Interviewer: The target is a thioredoxin family protein from Isosphaeraceae.

Target sequence: MTNPRPIPGWTPSTPEISGASIHDLAQRHPALAVHFWAPWNGHDPTMDRNIQPIRERFAGRVHFVSCNIDLAANDELARRCRIRNVPTLVVLVDGDPREPIVGCRGPDTLAAAIEVRLVSSESKRWRPFGTR

Starting nanobody, numbered sequentially: QVQLVESGGGLVQAGGSLRLSCAASGSTSSIFLMGWYRQAPGKQREVVATSSSDGGTYYADSVKGRFTISRDNDKNTVDLQMNNLKPEDTADYYCRALSTGGEAYLRSYWGQGTQVTVSS

Predicted complex (target, then binder):
């Protein structure tokens, strides 16, 4: 069972955004998790189901949204986030995209991957005793 | 970089047929998906049908059974056979190619569009 068939008419359960709104959204939400998806991709429904139990675990810390890569308005955001394929989840911290979480992952694995993205670049940016 | 050239649009009466064609040129070896999208006045662009390089196809629910996508990987062309056309199919139709390119991240290429008008 390698490639599930896509479900026509299906959309993610998290709010859909456009790349045009990402700047304003990032100002209101210090951490965003963006599920990049496409209607033709049969793995996106499973990714969405795996996101649902972790949304509550991250309530108040991470705002979860969806970005449809089939809309031309979203091409630039997908490029800035260095998307390779779908499904992909990208964590933005203060509007800065972290390394993509590629592929459909189970809830616990996904939650752990999100936690890593929340801290990794920020800790390296503050290196008072590091080399320059 | 990929260039896309579309053809085949026009005016047709409801119940009629049209065939759209799209040819890709340039750095085509990394294209993994080609498809047709449409945008009606005042609406967002939406997927109509896609064909992946591994042979998978996708159709929007509104066109299933009426439209057929076909792809020739050797010629890097994708065609959309549109049958039993309805006035709600009236839109600008765009060819799209998705590629990983040499940078290993997703690139989206769009054609200039071809108008399909279905009169009632």
């Amino acid at each position: 069972m390698t490639n599930p068939r896509p479900i026509p008419g299906w959309t993610p359960s998290t709010p859909e955004i456009s790349g045009a709104s990402i700047h304003d959204l990032a100002q209101r939400h210090p951490a965003l998790a963006v599920h990049f998806w496409a209607p033709w991709n049969g793995h996106d429904p499973t990714m969405d189901r795996n996101i649902q139990p972790i949304r509550e675990r991250f309530a108040g810390r991470v705002h979860f949204v969806s970005c449809n890569i089939d809309l031309a308005a979203n091409d630039e955001l997908a490029r800035r986030c260095r998307i390779r394929n779908v499904p992909t989840l990208v964590v933005l911290v203060d509007g800065d995209p972290r390394e993509p979480i590629v592929g459909c992952r189970g809830p616990d694995t996904l939650a752990a991957a999100i936690e890593v993205r929340l801290v990794s670049s920020e800790s390296k940016r503050w290196r008072p005793f590091g080399t320059r | 970089q990929v260039q896309l050239v579309e053809s085949g649009g026009g005016l047709v009466q409801a119940g009629g047929s049209l065939r759209l064609s799209c040819a890709a040129s340039g750095s085509t070896s990394s294209i993994f998906l080609m498809g047709w999208y449409r945008q009606a006045p005042g609406k967002q662009r939406e997927v109509v049908a896609t064909s992946s390089s591994d042979g998978g196809t996708y159709y929007a629910d509104s066109v299933k059974g009426r439209f057929t996508i076909s792809r020739d990987n050797d010629k890097n062309t994708v065609d959309l056979q549109m049958n039993n056309l309805k006035p709600e199919d009236t839109a600008d139709y765009y060819c799209r190619a998705l590629s990983t390119g040499g940078e290993a991240y997703l690139r989206s290429y769009w054609g200039q569009g071809t108008q399909v008008t279905v009169s009632s």

Designer: Every structure and binding outcome here comes from computation, with none measured experimentally.

Interviewer: Round one is Y58L. The binder's Y58, in CDR2, rests against the target's P6, P39 and W40. Is the variant a tighter or a looser binder than the starting design?

Designer: Far looser, by prediction, with no reliable bound pose. A broad aromatic ring suits prolines and tryptophan, and leucine probably cannot cover the same surface. The starting design remains the parent, the best so far on which edits are made.

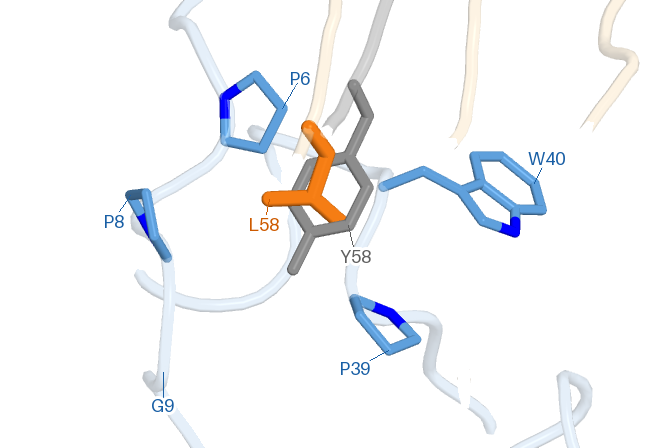
Y58L near the target's P6, P39 and W40, with the old side chain gray, the new one orange and target residues blue. Throughout, dashed lines are the polar contacts of just the one model drawn; the text goes by what most predictions agree on, which may be fewer bonds.

Interviewer: Next is R96N+L106D, in CDR3. R96 forms salt bridges with the target's D70 and D75 and hydrogen-bonds to its I69 backbone. L106 lies against the target's I83 and R84, with a backbone-to-backbone hydrogen bond to I83. True or false: the pair weakens binding.

Designer: True, predicted binding becomes much weaker, and no convincing complex forms. The pair removes a positive charge facing two aspartates and puts a negative one against a greasy residue. Either could be responsible.

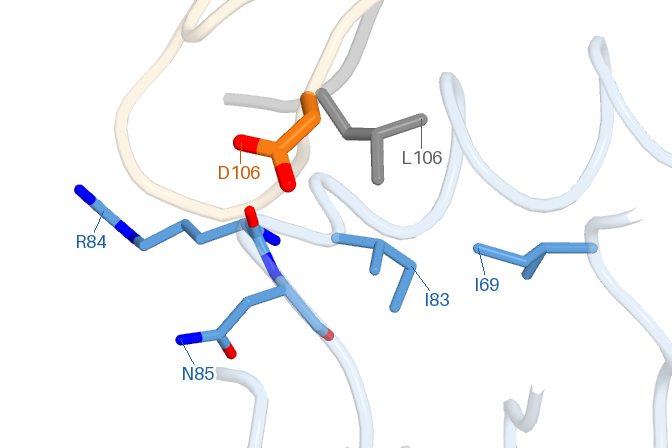
L106D, laid onto the parent's pose, beside the target's I69, I83 and R84.

Interviewer: In CDR2, the binder's T50 touches the target's W40, as does Y58 along with the two prolines. Would T50D+Y58D bind less well than the parent?

Designer: Yes, far less well in the model, which finds no dependable pose. Two carboxylates are likely costly to bury on this nonpolar patch, though their effects cannot be separated.

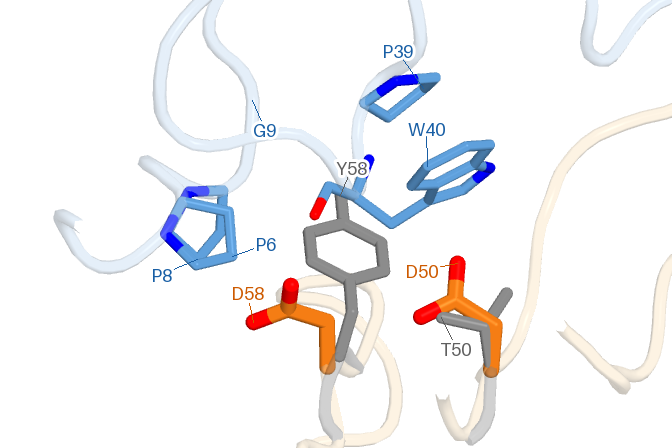
T50D+Y58D, laid onto the parent's pose, near the target's P6, P39 and W40.

Interviewer: The binder's L106 sits against the target's I83 and R84. Should L106M be considered a gain-of-binding variant?

Designer: Yes, it gains predicted binding and joins the parent. M106 keeps those contacts and the backbone hydrogen bond, and also reaches the target's I69. A longer, flexible, nonpolar chain seems to fill this site better.

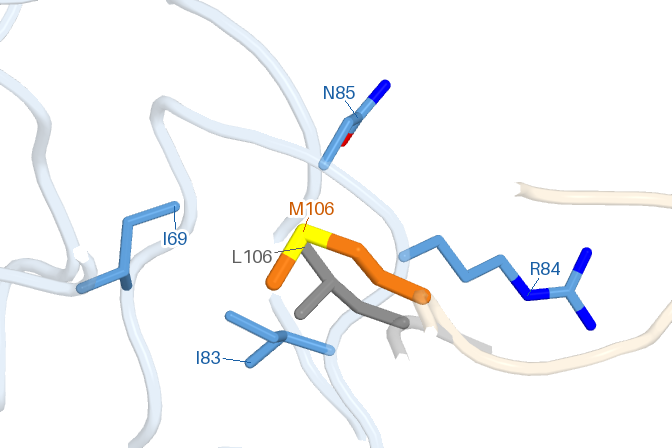
L106M beside the target's I69, I83 and R84.

Interviewer: Y58S+M106E replaces the ring on the target's P6, P39 and W40 and the methionine on its I69, I83 and R84. Is that a gain in affinity?

Designer: No, it sharply reduces computed affinity and leaves the pose uncertain. Serine offers little surface, and glutamate brings charge toward two isoleucines. Both plausibly hurt, but this round cannot apportion the loss.

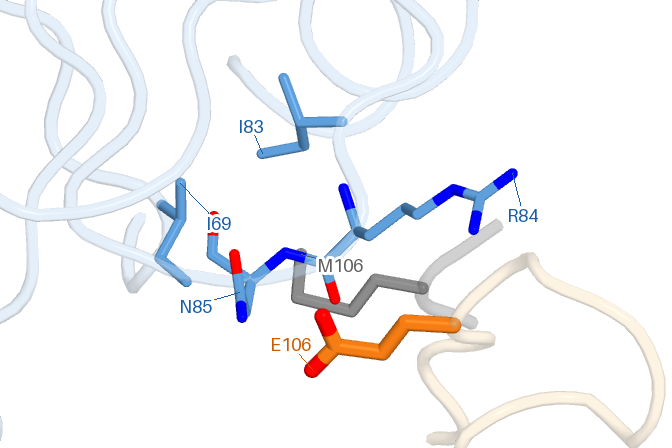
M106E, laid onto the parent's pose, beside the target's I69, I83 and R84.

Interviewer: In the parent, CDR3's Y105 lies against the target's R82 and hydrogen-bonds to it. Does Y105F strengthen or weaken the complex?

Designer: Neither, as modelled, so tyrosine stays. F105 still leans on R82 without the hydrogen bond, while the binder's Q44 loses touch with the target's L71. The hydroxyl appears dispensable when the ring remains.

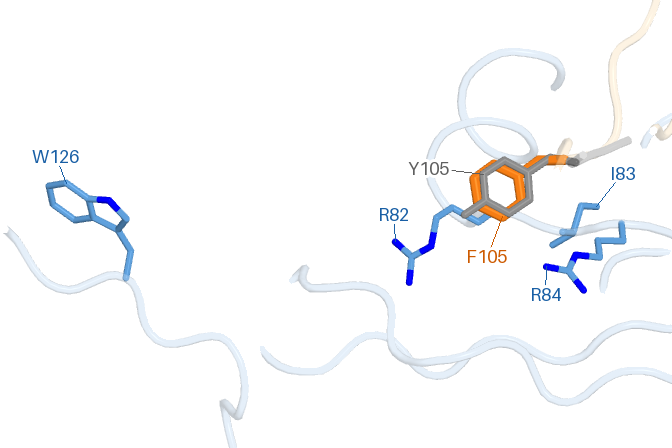
Y105F near the target's R82, I83 and R84.

Interviewer: The binder's L33, in CDR1, contacts the target's W40. Is L33I tighter or looser than the parent?

Designer: It is predicted to be much looser, with no trustworthy pose. Isoleucine matches leucine in size and greasiness but branches nearer the backbone, so shape probably matters here.

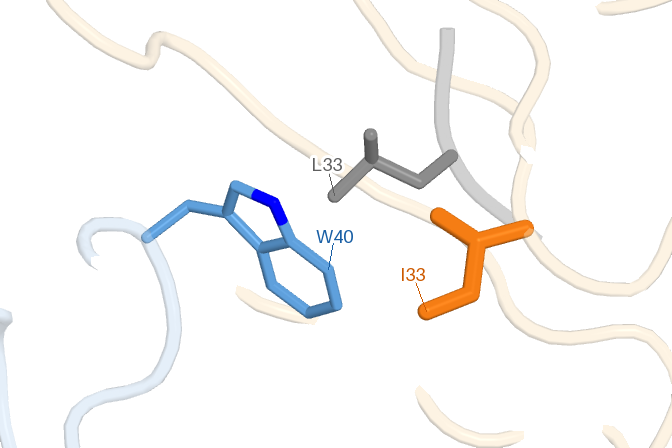
L33I beside the target's W40.

Interviewer: A104, in CDR3, only grazes the target's R84. True or false: A104G makes the binder weaker.

Designer: False, the modelled binding is stronger, and the edit is carried forward. G104 itself still just brushes R84, but the binder's E103 gains a backbone hydrogen bond to that arginine and Y105 now rests against it. Glycine may let the loop settle into a better fit.

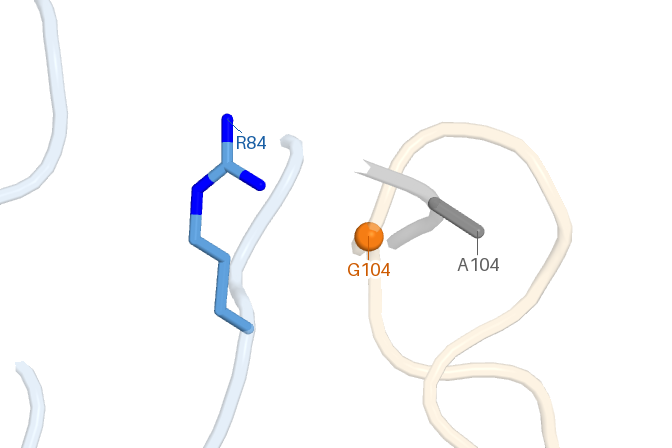
A104G near the target's R84.

Interviewer: The binder's L33 meets the target's W40, and its Y105 meets R82 and R84. Would L33F+Y105W bind less well than the parent?

Designer: Yes, much less well by prediction, and no clear binding arrangement emerges. Both side chains grow, so crowding is plausible, but it could be at either site.

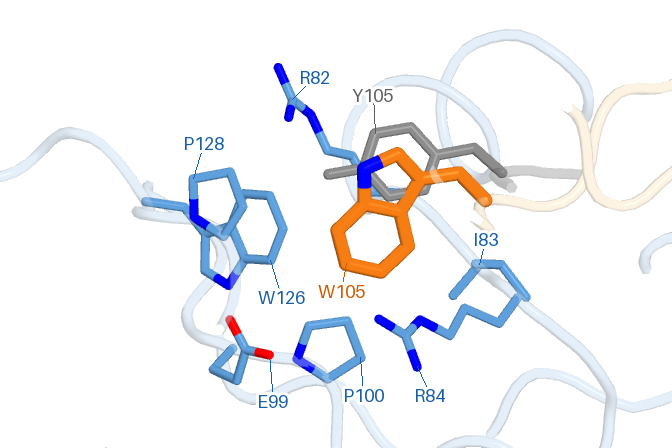
Y105W among the target's R82, R84 and W126.

Interviewer: L33H+T50I changes two binder residues that touch the target's W40. Should it count as a gain of binding?

Designer: No, it loses predicted binding, though less drastically than the previous pair. H33 and I50 both still touch W40, so the contacts do not explain the loss, and neither edit can be singled out.

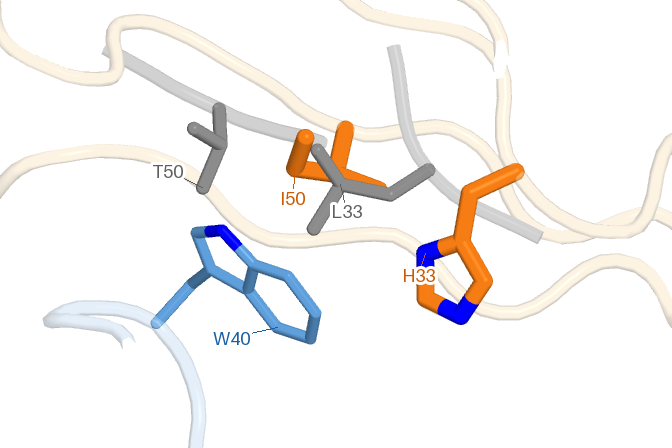
L33H+T50I around the target's W40.

Interviewer: The binder's M106 spans the target's I69, I83 and R84. Is M106T a gain-of-affinity edit?

Designer: No, expected affinity falls steeply, and the model cannot place the binder with confidence. Threonine is short, branched and partly polar, so it probably leaves the space by the isoleucines unfilled.

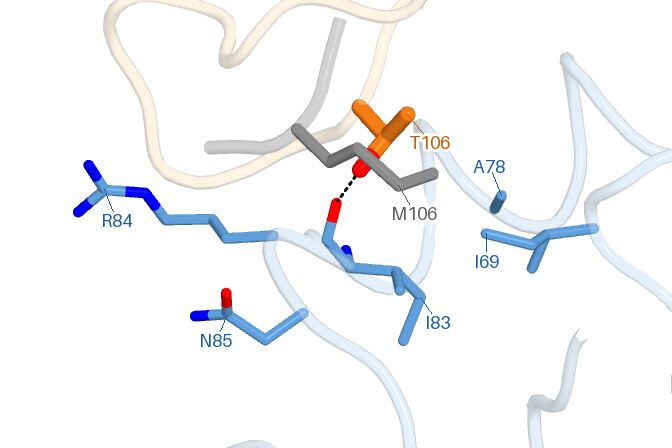
M106T near the target's I69, A78, I83 and R84.

Interviewer: The binder's R96 pairs with the target's D70 and D75 and the backbone of I69. Does R96I strengthen or weaken the complex?

Designer: It greatly weakens the predicted complex, leaving no credible pose. Isoleucine can supply neither the salt bridges nor the hydrogen bond. With this edit made alone, the arginine looks like a central anchor.

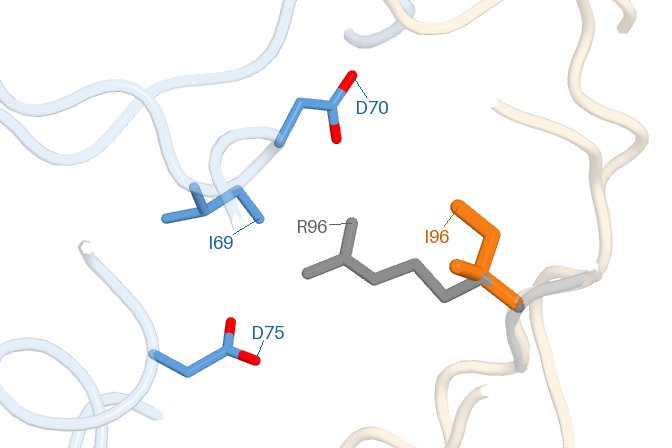
R96I, laid onto the parent's pose, near the target's I69, D70 and D75.

Interviewer: L33Y puts a ring where the binder's leucine touches the target's W40. Tighter or looser than the parent?

Designer: Far looser in the prediction, without a settled pose. Aromatic rings can stack on tryptophan, but this position may lack the room or the angle for it.

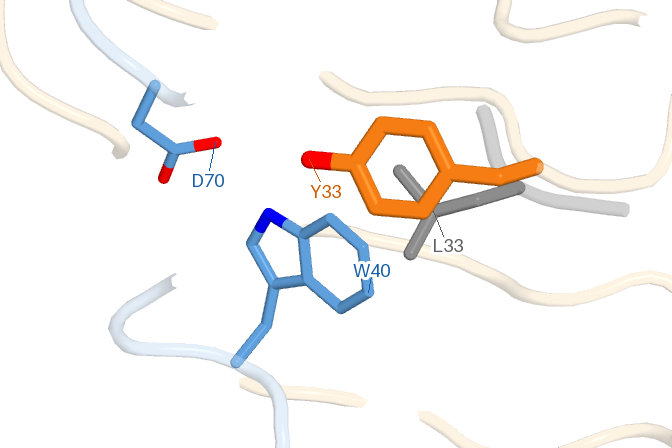
L33Y near the target's W40 and D70.

Interviewer: Now S52K+E103D. S52, in CDR2, has no lasting target contact, while E103, in CDR3, makes a backbone hydrogen bond to the target's R84. True or false: binding gets weaker.

Designer: False, it is computed to be stronger, and both edits enter the parent. K52 lies against the target's W40, D103 only skims R84, and the binder's S108 gains a hydrogen bond to the target's D75. Lysine's long chain and positive charge can suit a tryptophan ring, but neither edit appears alone, so the credit stays with the pair.

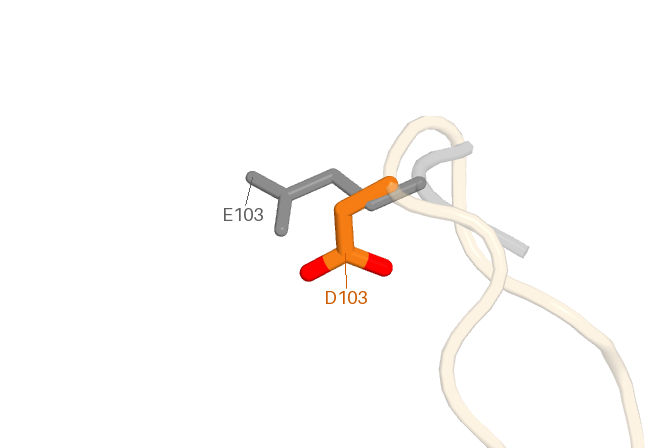
E103D, with no target residue close enough to be drawn.

Interviewer: R107, in CDR3, makes no consistent contact with the target in the parent. Would R107W bind less well?

Designer: No, it is expected to bind about as well, and arginine stays. W107 does reach the target's R79, but an added contact at what seems to be the rim need not bring a net benefit.

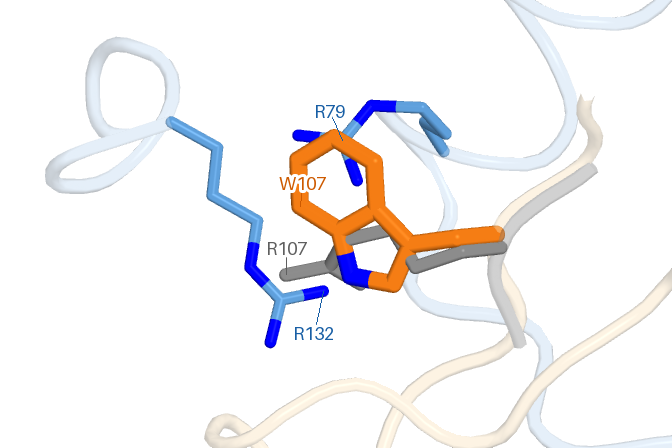
R107W near the target's R79 and R132.

Interviewer: S30, in CDR1, has no persistent target contact either. Should S30G be considered a gain-of-binding variant?

Designer: No, the predicted effect is neutral, and the parent is unchanged. G30 likewise stays clear of the target, which probably explains why it matters so little.

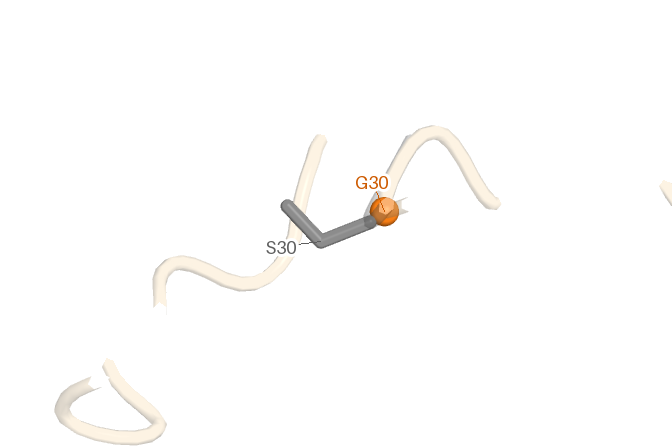
S30G, with no target residue near enough to be shown.

Interviewer: M106L restores the original leucine where the binder's methionine touches the target's I69, I83 and R84. Does affinity improve?

Designer: No, modelled affinity drops. L106 keeps I83, R84 and the backbone hydrogen bond but loses I69, and the binder's Q44 touching the target's L71 does not make up the difference. This supports the idea that methionine's reach is what helps.

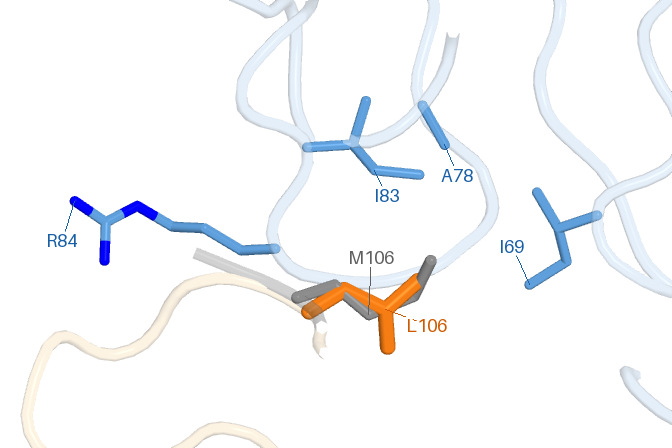
M106L near the target's I69, A78, I83 and R84.

Interviewer: Does L33K, replacing the binder's leucine against the target's W40, strengthen or weaken the complex?

Designer: It weakens it severely in the model, with no well-defined pose. Although lysine is accommodated beside W40 at binder position 52, position 33 seems to need leucine's particular nonpolar shape.

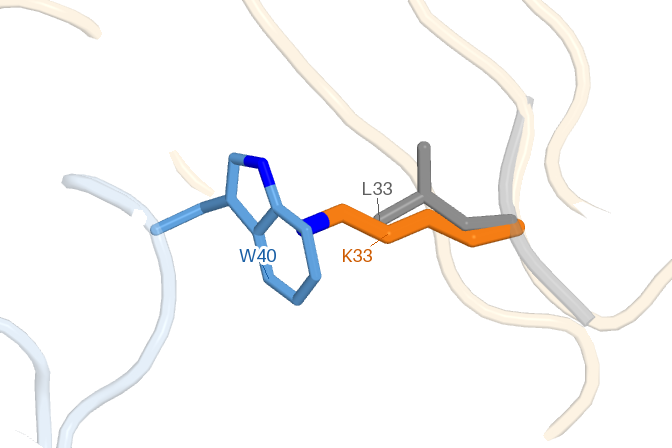
L33K, laid onto the parent's pose, beside the target's W40.

Interviewer: Which design comes out best overall?

Designer: The one carrying S52K+E103D+A104G+L106M. It is predicted to bind far better than the starting design, with moderate confidence in its modelled interface.

Its sequence is: QVQLVESGGGLVQAGGSLRLSCAASGSTSSIFLMGWYRQAPGKQREVVATSKSDGGTYYADSVKGRFTISRDNDKNTVDLQMNNLKPEDTADYYCRALSTGGDGYMRSYWGQGTQVTVSS

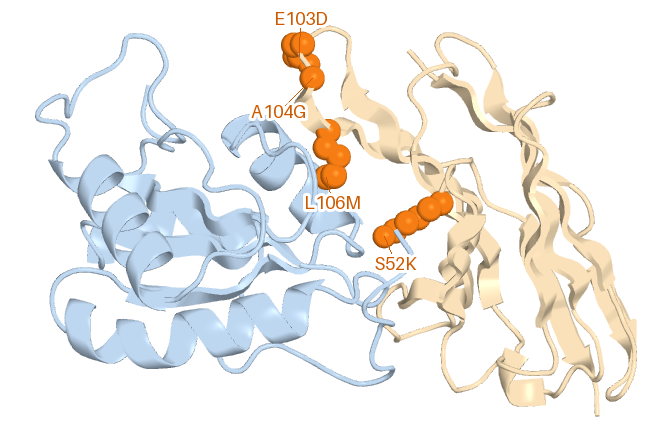
The final complex, with the target pale blue, the binder pale orange and side chains that differ from the start as orange spheres.

Interviewer: What does this target want from a binder?

Designer: The predictions favor close cover of the target's W40 and nearby prolines, with an aromatic ring at binder position 58 and leucine at 33. T50, K52 and L98 complete the surroundings of W40. The target's acidic D70 and D75 call for arginine at 96, accompanied by hydrogen bonds from the binder's Y37, S108 and W110.

At the target's I69, I83 and R84, the predictions favor a long, flexible, nonpolar side chain at 106, with methionine ahead of leucine. They also favor glycine at 104, while either tyrosine or phenylalanine at 105 serves against the target's R82.

They argue against losing the ring at 58 or the charge at 96, placing a short polar residue at 106, or replacing L33, even with isoleucine. Acidic residues on the nonpolar patches also look unfavorable, although those appear only in paired edits.